Researcher: The target is a DNA mimic protein DMP19 C-terminal domain-containing protein from Bradyrhizobium, possibly just one domain of it. Its site is mostly helical and mixes hydrophobic and charged side chains.

The target sequence is: MRNADPDAFINTAIEVGSRALRDGRGIGALDADQRLVYLISEAEVLCDMEGIDSFLDRYFPQWMEETASAFAEVGAAEIAVALRAIDADTIHEDPLLDRANDLITSRAGYGYEAVRQAVERRLTKRSP

The starting design, a 63-residue minibinder, is: SRRYMSKRLLKVIEYLIEELPESREEVKELKEIVSEPDLSEEDYEEAFLILFDMYIEAIGRER

Here is the predicted structure of the unmutated complex.
């Protein structure tokens, strides 16, 4: 029932996440709702700027399932499937990586409003 | 040095120059840095991190 502002939460998650990485604390310092936002943002930015290899260098394997689940939660089912296809056996297969990268850079199946709505649902749940 | 500046990074830099006019000179300076063919990996990563921070905040604010 609280005043839940998903836009403000998203901005804060990005600021806190960026600071946690800069300080060497890692994204484990974020709570799960913040990580939903930050992992999607990291995937978007790293794929846009350098390509999915840069995202994998930072987040494979520990954060891969959480990232795929975050994309599924915001409606990006194809991105979630593509990320789940990448594991220790397949991480060097260029077609799989190119597929995931293309889907992420095109924001396949979601947009900001879908992220905002997922955050809003999460904020509603933590509010008794 | 890893390699040449990618087309991906160039597109993001052009976006930042257009969308963040107040930071345009800083972004152009960073573009020159990451374009250097003999740039050390450490210097590239430092400049990349600054561009990264600008970009993640820019796209978070627009949406």
């Amino acid at each position: 029932m609280r005043n839940a502002d998903p836009d403000a939460f998203i901005n804060t998650a990005i600021e806190v996440g960026s600071r946690a990485l800069r300080d060497g604390r890692g994204i484990g310092a974020l709570d799960a709702d913040q990580r939903l936002v930050y992992l999607i943002s990291e995937a978007e930015v790293l794929c846009d700027m350098e390509g999915i290899d840069s995202f994998l260098d930072r987040y494979f394997p520990q954060w891969m399932e959480e990232t795929a689940s975050a994309f599924a939660e915001v409606g990006a089912a194809e991105i979630a499937v593509a990320l789940r296809a990448i594991d220790a056996d397949t991480i060097h297969e260029d077609p799989l990586l190119d597929r995931a990268n293309d889907l992420i850079t095109s924001r396949a199946g979601y947009g900001y409003e879908a992220v905002r709505q997922a955050v809003e649902r999460r904020l509603t749940k933590r509010s008794p | 040095s890893r390699r040449y500046m990618s087309k991906r990074l160039l597109k993001v830099i052009e976006y930042l120059i257009e969308e963040l006019p107040e930071s345009r000179e800083e972004v152009k300076e960073l573009k020159e840095i990451v374009s250097e063919p003999d740039l050390s990996e450490e210097d590239y990563e430092e400049a990349f991190l600054i561009l990264f921070d600008m970009y993640i905040e820019a796209i978070g604010r627009e949406r």

Modeller: All structures and binding effects here are computed rather than measured. The binder's first and third helices initially meet the target around V45, D48, M49 and E50. Each round's replacements go into the best design so far.

Researcher: Would the binder bind better or worse after Y55→F?

Modeller: Far worse, by prediction. Y55, on the third helix, lies against target V45, D48 and M49 and hydrogen-bonds to D48. Phenylalanine keeps the ring but cannot be placed reliably, which suggests the hydroxyl matters. Y55 stays.

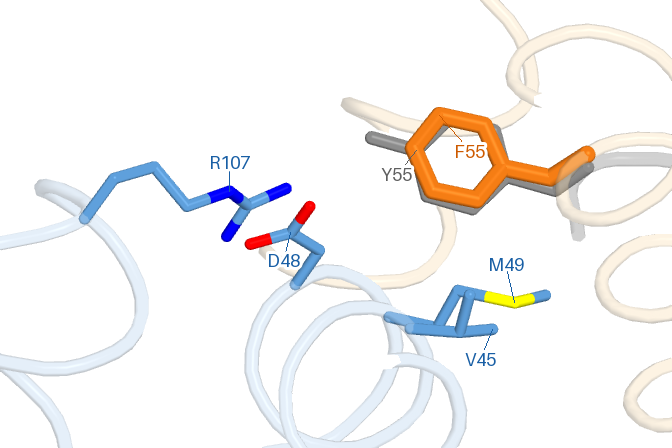
Y55→F overlaid on the earlier pose near target V45, D48 and M49, with the old side chain gray, the new one orange and target residues blue. Only one of the repeated predictions is pictured each time, with dashes for its possible hydrogen bonds; the text follows the consensus of the predictions, so the two can differ.

Researcher: Is the L51→A/R63→L variant predicted to bind more strongly?

Modeller: No, it appears to bind far more weakly. Binder L51 grazes target M49, and the terminal R63 rests on target Y112. The variant has no dependable docking arrangement, and neither replacement can be blamed alone. Both are dropped.

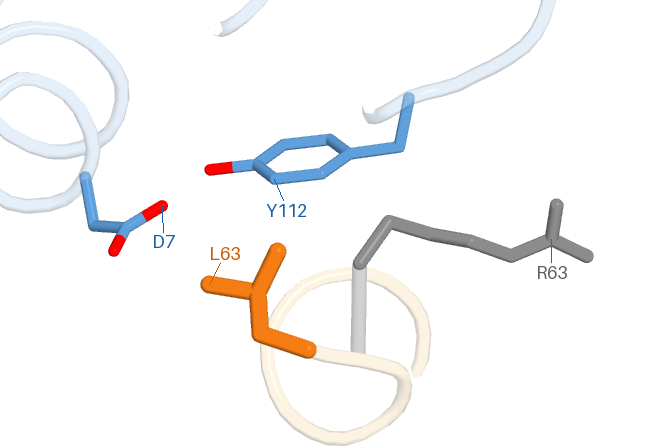
R63→L beside target D7 and Y112.

Researcher: What is your best estimate for V12→N: does it strengthen, weaken or preserve binding?

Modeller: Weakens it greatly, by this estimate. V12, on the first helix, nestles against target D48 and M49. With asparagine the binding geometry becomes uncertain, perhaps because its polar amide fits poorly against methionine. Valine stays.

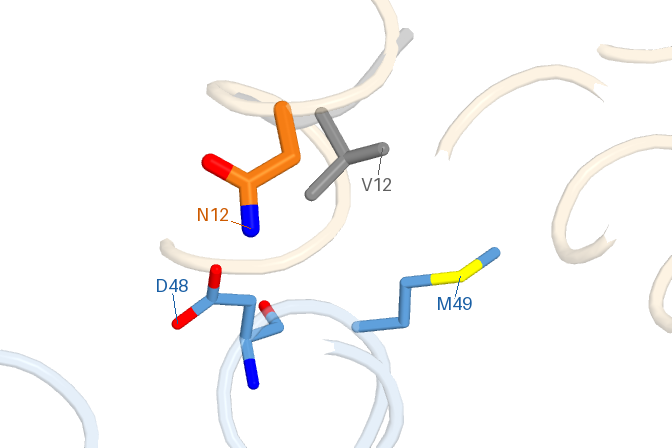
V12→N overlaid on the earlier pose near target D48 and M49.

Researcher: Does I59→M improve predicted binding?

Modeller: Yes, greatly, giving a new best design so far. The third helix's I59 sits against target V45, whereas methionine only brushes E44, V45 and R107. Binder I56 also loses contact with target S41 and V45, so the contacts don't explain the gain.

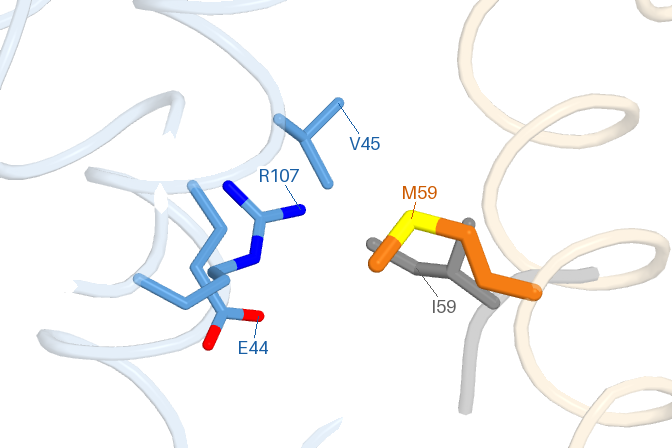
I59→M beside target E44, V45 and R107.

Researcher: How would binding shift if the binder took on V12→T?

Modeller: It is not expected to shift. Threonine keeps valine's contact with target M49, though not with D48. Its similar branched shape may be why this polar residue is tolerated where asparagine is not. V12 is retained.

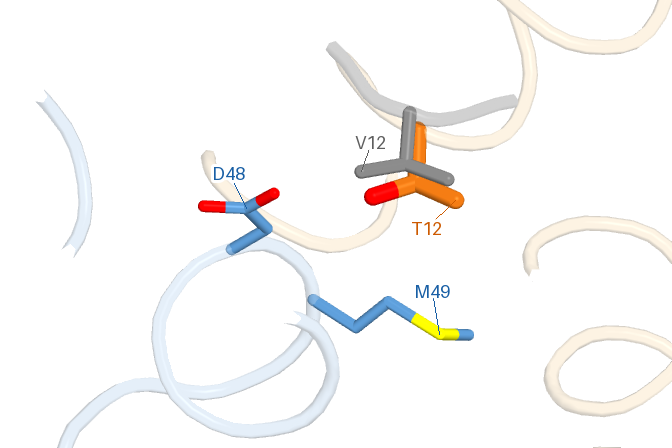
V12→T beside target D48 and M49.

Researcher: Would binding be better or worse after G60→K?

Modeller: Better, as modelled, and this becomes the best design so far. Glycine, late in the third helix, makes no lasting target contact, while lysine reaches target N11. The added contact may help, as may lysine's greater preference for helices.

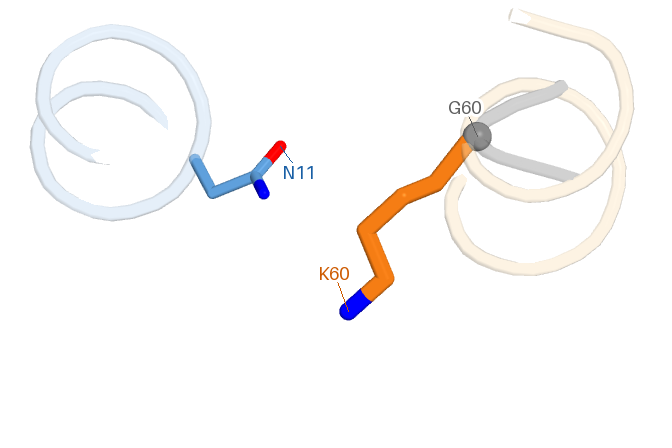
G60→K beside target N11.

Researcher: Is the Y55→L variant predicted to bind more strongly?

Modeller: No, far more weakly, and it is discarded. Leucine remains hydrophobic but has neither the ring that covers target V45 and M49 nor the hydroxyl for D48. No convincing bound arrangement emerges.

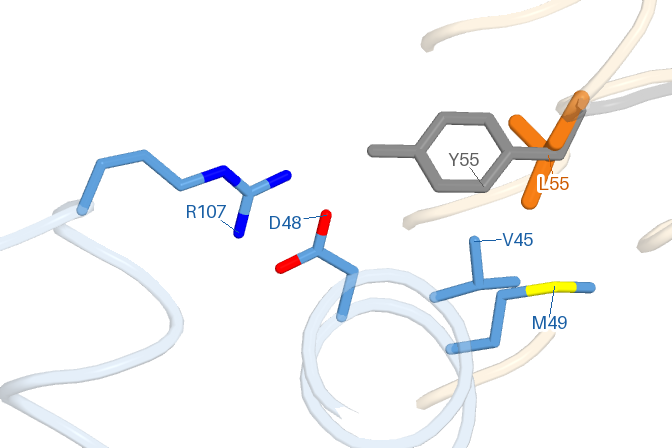
Y55→L overlaid on the earlier pose near target V45, D48 and M49.

Researcher: What is your estimate for L49→V?

Modeller: It preserves binding, by this estimate. Binder L49, on the third helix, only skims target R22, and valine makes no persistent contact. That touch seems dispensable, but with nothing gained, leucine stays.

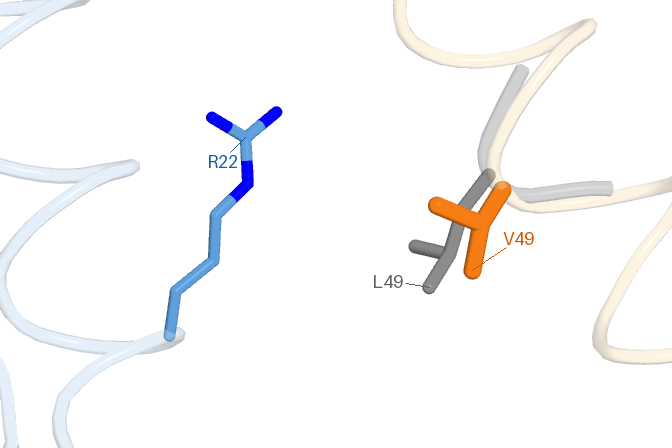
L49→V near target R22.

Researcher: Does K60→R improve predicted binding?

Modeller: No, it's roughly neutral. Arginine meets target N11 as lysine does, so either long, positive side chain appears to serve. Lysine is kept.

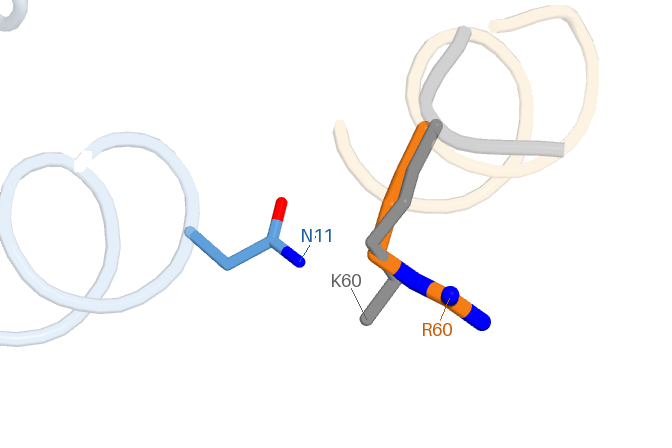
K60→R beside target N11.

Researcher: How would binding shift with F48→R?

Modeller: It is predicted to weaken sharply. F48, on the third helix, covers target L46, M49 and E50. Arginine forms a salt bridge with E50 but gives up L46 and M49 and approaches the target's positive R58. Binder Y44 also loses its hydrogen bond to E50. The new bridge apparently cannot repay these costs, so F48 stays.

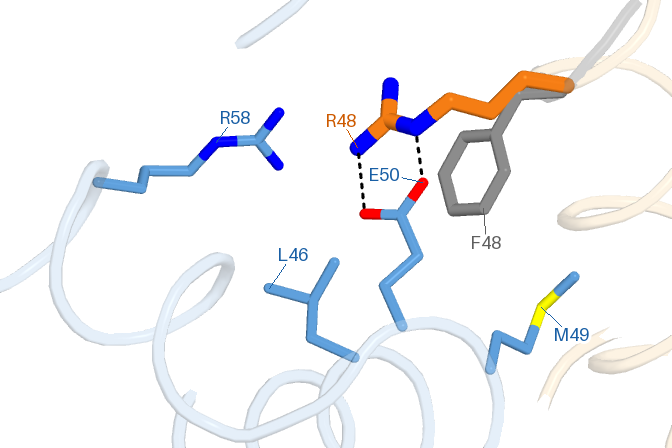
F48→R among target L46, M49, E50 and R58.

Researcher: Better or worse after R8→E?

Modeller: Much worse, according to the prediction. R8, on the first helix, lies along target E50 and G51. Glutamate only brushes D48 and M49, and binder L9 loses its backbone hydrogen bond to M49. A shorter, negative side chain probably suits this acidic patch poorly, and it is rejected.

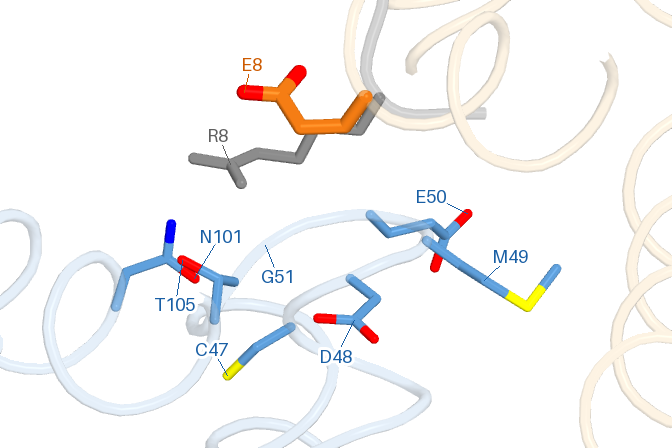
R8→E near target D48, M49, E50 and G51.

Researcher: Is the R8→M variant predicted to bind more strongly?

Modeller: No, it too appears far weaker, with no trustworthy placement on the target. Methionine is long and neutral, so avoiding a negative charge is not enough. Arginine's charged, polar tip may matter beside target E50, and R8 remains.

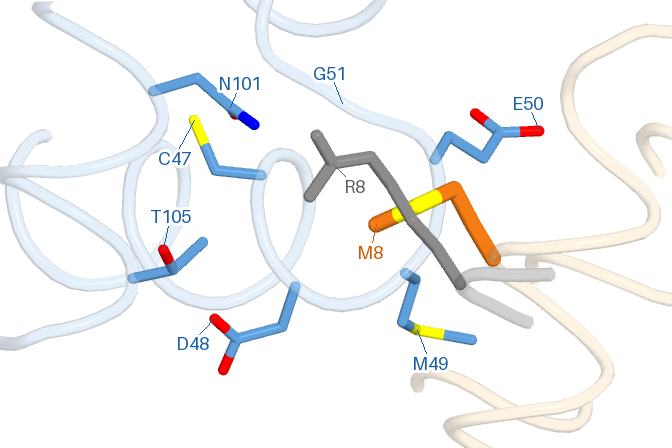
R8→M overlaid on the earlier pose near target M49, E50 and G51.

Researcher: Would you estimate that V12→F strengthens, weakens or preserves binding?

Modeller: Weakens it severely, by this estimate, leaving the docking unresolved. The ring may be too bulky for valine's place against target D48 and M49. Alongside asparagine and threonine, this suggests shape matters more than hydrophobicity alone. V12 stays.

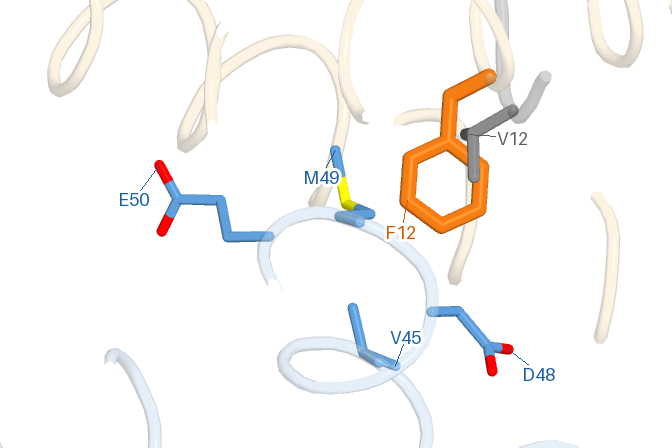
V12→F overlaid on the earlier pose near target D48 and M49.

Researcher: Does Y4→Q/R63→Q improve predicted binding?

Modeller: No, it makes it worse. Binder position 4, in a loop, has no sustained target contact either way. Glutamine at 63 still touches target Y112 but lacks the hydrogen bond R63 now makes to N11. That loss is a plausible cause, though the replacements aren't separated. Neither is kept.

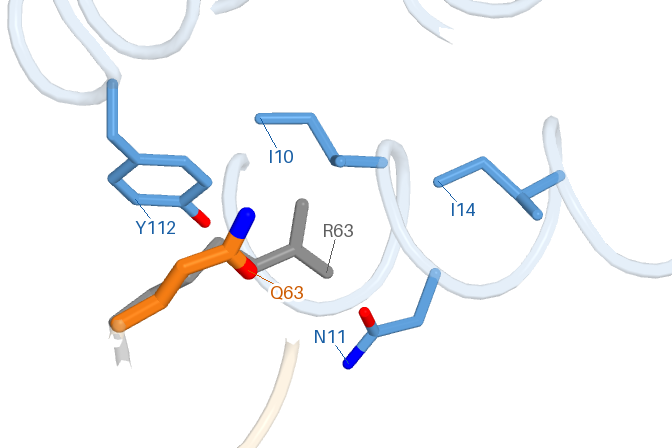
R63→Q near target N11 and Y112.

Researcher: How would binding shift if the binder took on L9→V?

Modeller: It would likely weaken a great deal, as computed. L9, on the first helix, presses against target M49, and their backbones hydrogen-bond. Valine loses that bond and hardly reaches M49. Binder R8 and M59 gain contacts, but V12 loses target D48 and F48 loses target L46. The shorter side chain may unsettle the helix's seating, so leucine stays.

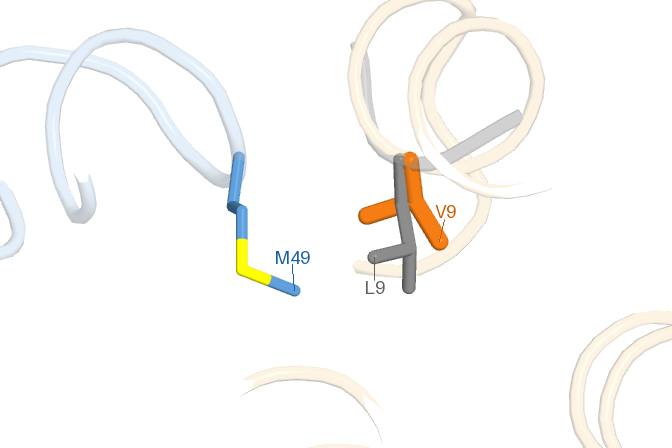
L9→V beside target M49.

Researcher: Would binding be better or worse after Y55→M?

Modeller: Far worse, by prediction, with no credible fit, so tyrosine stays. Methionine is flexible but cannot reproduce Y55's hydrogen bond to target D48. Phenylalanine and leucine share that lack, which points to the hydroxyl.

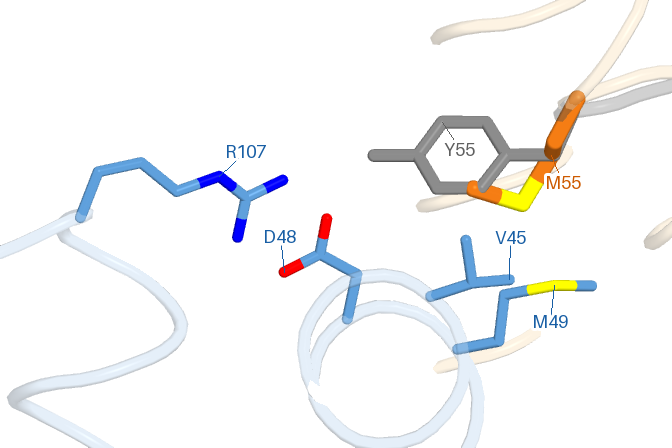
Y55→M overlaid on the earlier pose near target V45, D48 and M49.

Researcher: Is the R2→N/F52→K variant predicted to bind more strongly?

Modeller: Yes, and it becomes the best design so far. Binder position 2, in a loop, stays clear of the target. On the third helix, lysine keeps F52's contacts with target V45, L46 and M49 and adds a salt bridge to E42. Binder E45 also pairs with target R58, and I56 regains target V45. Lysine's greasy stem and charged tip offer a plausible explanation, but the credit belongs to the pair.

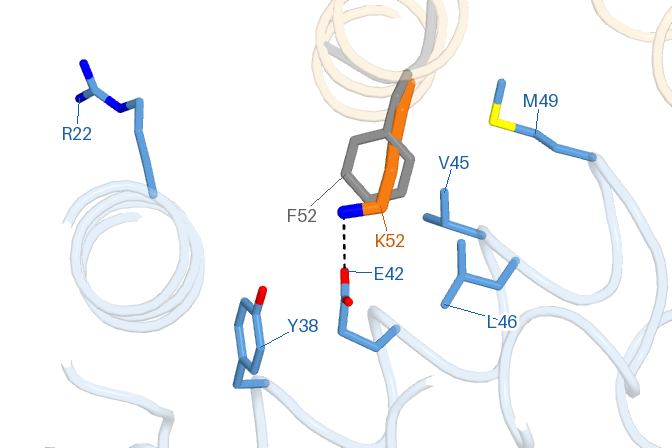
F52→K among target E42, V45, L46 and M49.

Researcher: And your best estimate for K52→E?

Modeller: Weakens binding, by this estimate. Glutamate keeps target V45 and M49 but loses L46 and puts a negative charge near E42. It pairs with target R58, while binder E45 loses that partner. New contacts from binder Y44 and L49 apparently don't compensate. This supports a preference for positive over negative charge here, and lysine stays.

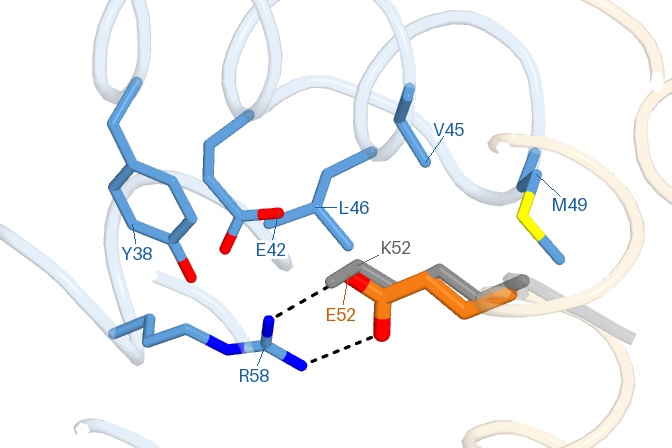
K52→E near target E42, V45, M49 and R58.

Researcher: Which design is best overall?

Modeller: The one carrying R2→N/F52→K/I59→M/G60→K. It is predicted to bind far better than the start, with a confidently modelled interface.

Its sequence is: SNRYMSKRLLKVIEYLIEELPESREEVKELKEIVSEPDLSEEDYEEAFLILKDMYIEAMKRER

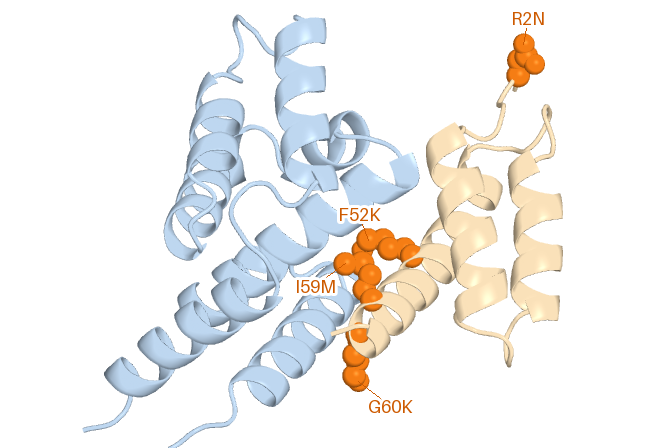
The final complex, with the target pale blue, the binder pale orange and side chains that differ from the start as orange spheres.

Researcher: What does this target want from a binder?

Modeller: The predictions favor covering target V45, L46 and M49 while satisfying the acids around them. On the binder's third helix, that means hydrophobic F48, tyrosine at 55 to hydrogen-bond with target D48, and lysine at 52 reaching target E42. On the first helix, they favor arginine at 8, leucine at 9 and a small branched residue at 12.

Toward the edges, they favor methionine over isoleucine at 59 and lysine or arginine at 60, beside target N11. The model also has binder Y44 bonding to target E50, binder E45 to target R58 and binder R63 to target N11, though none is tested alone.

They disfavor negative charge at binder positions 8 and 52, a bulky ring or an amide at 12, shortening L9, losing Y55's hydroxyl, and trading F48's hydrophobic contacts for a salt bridge.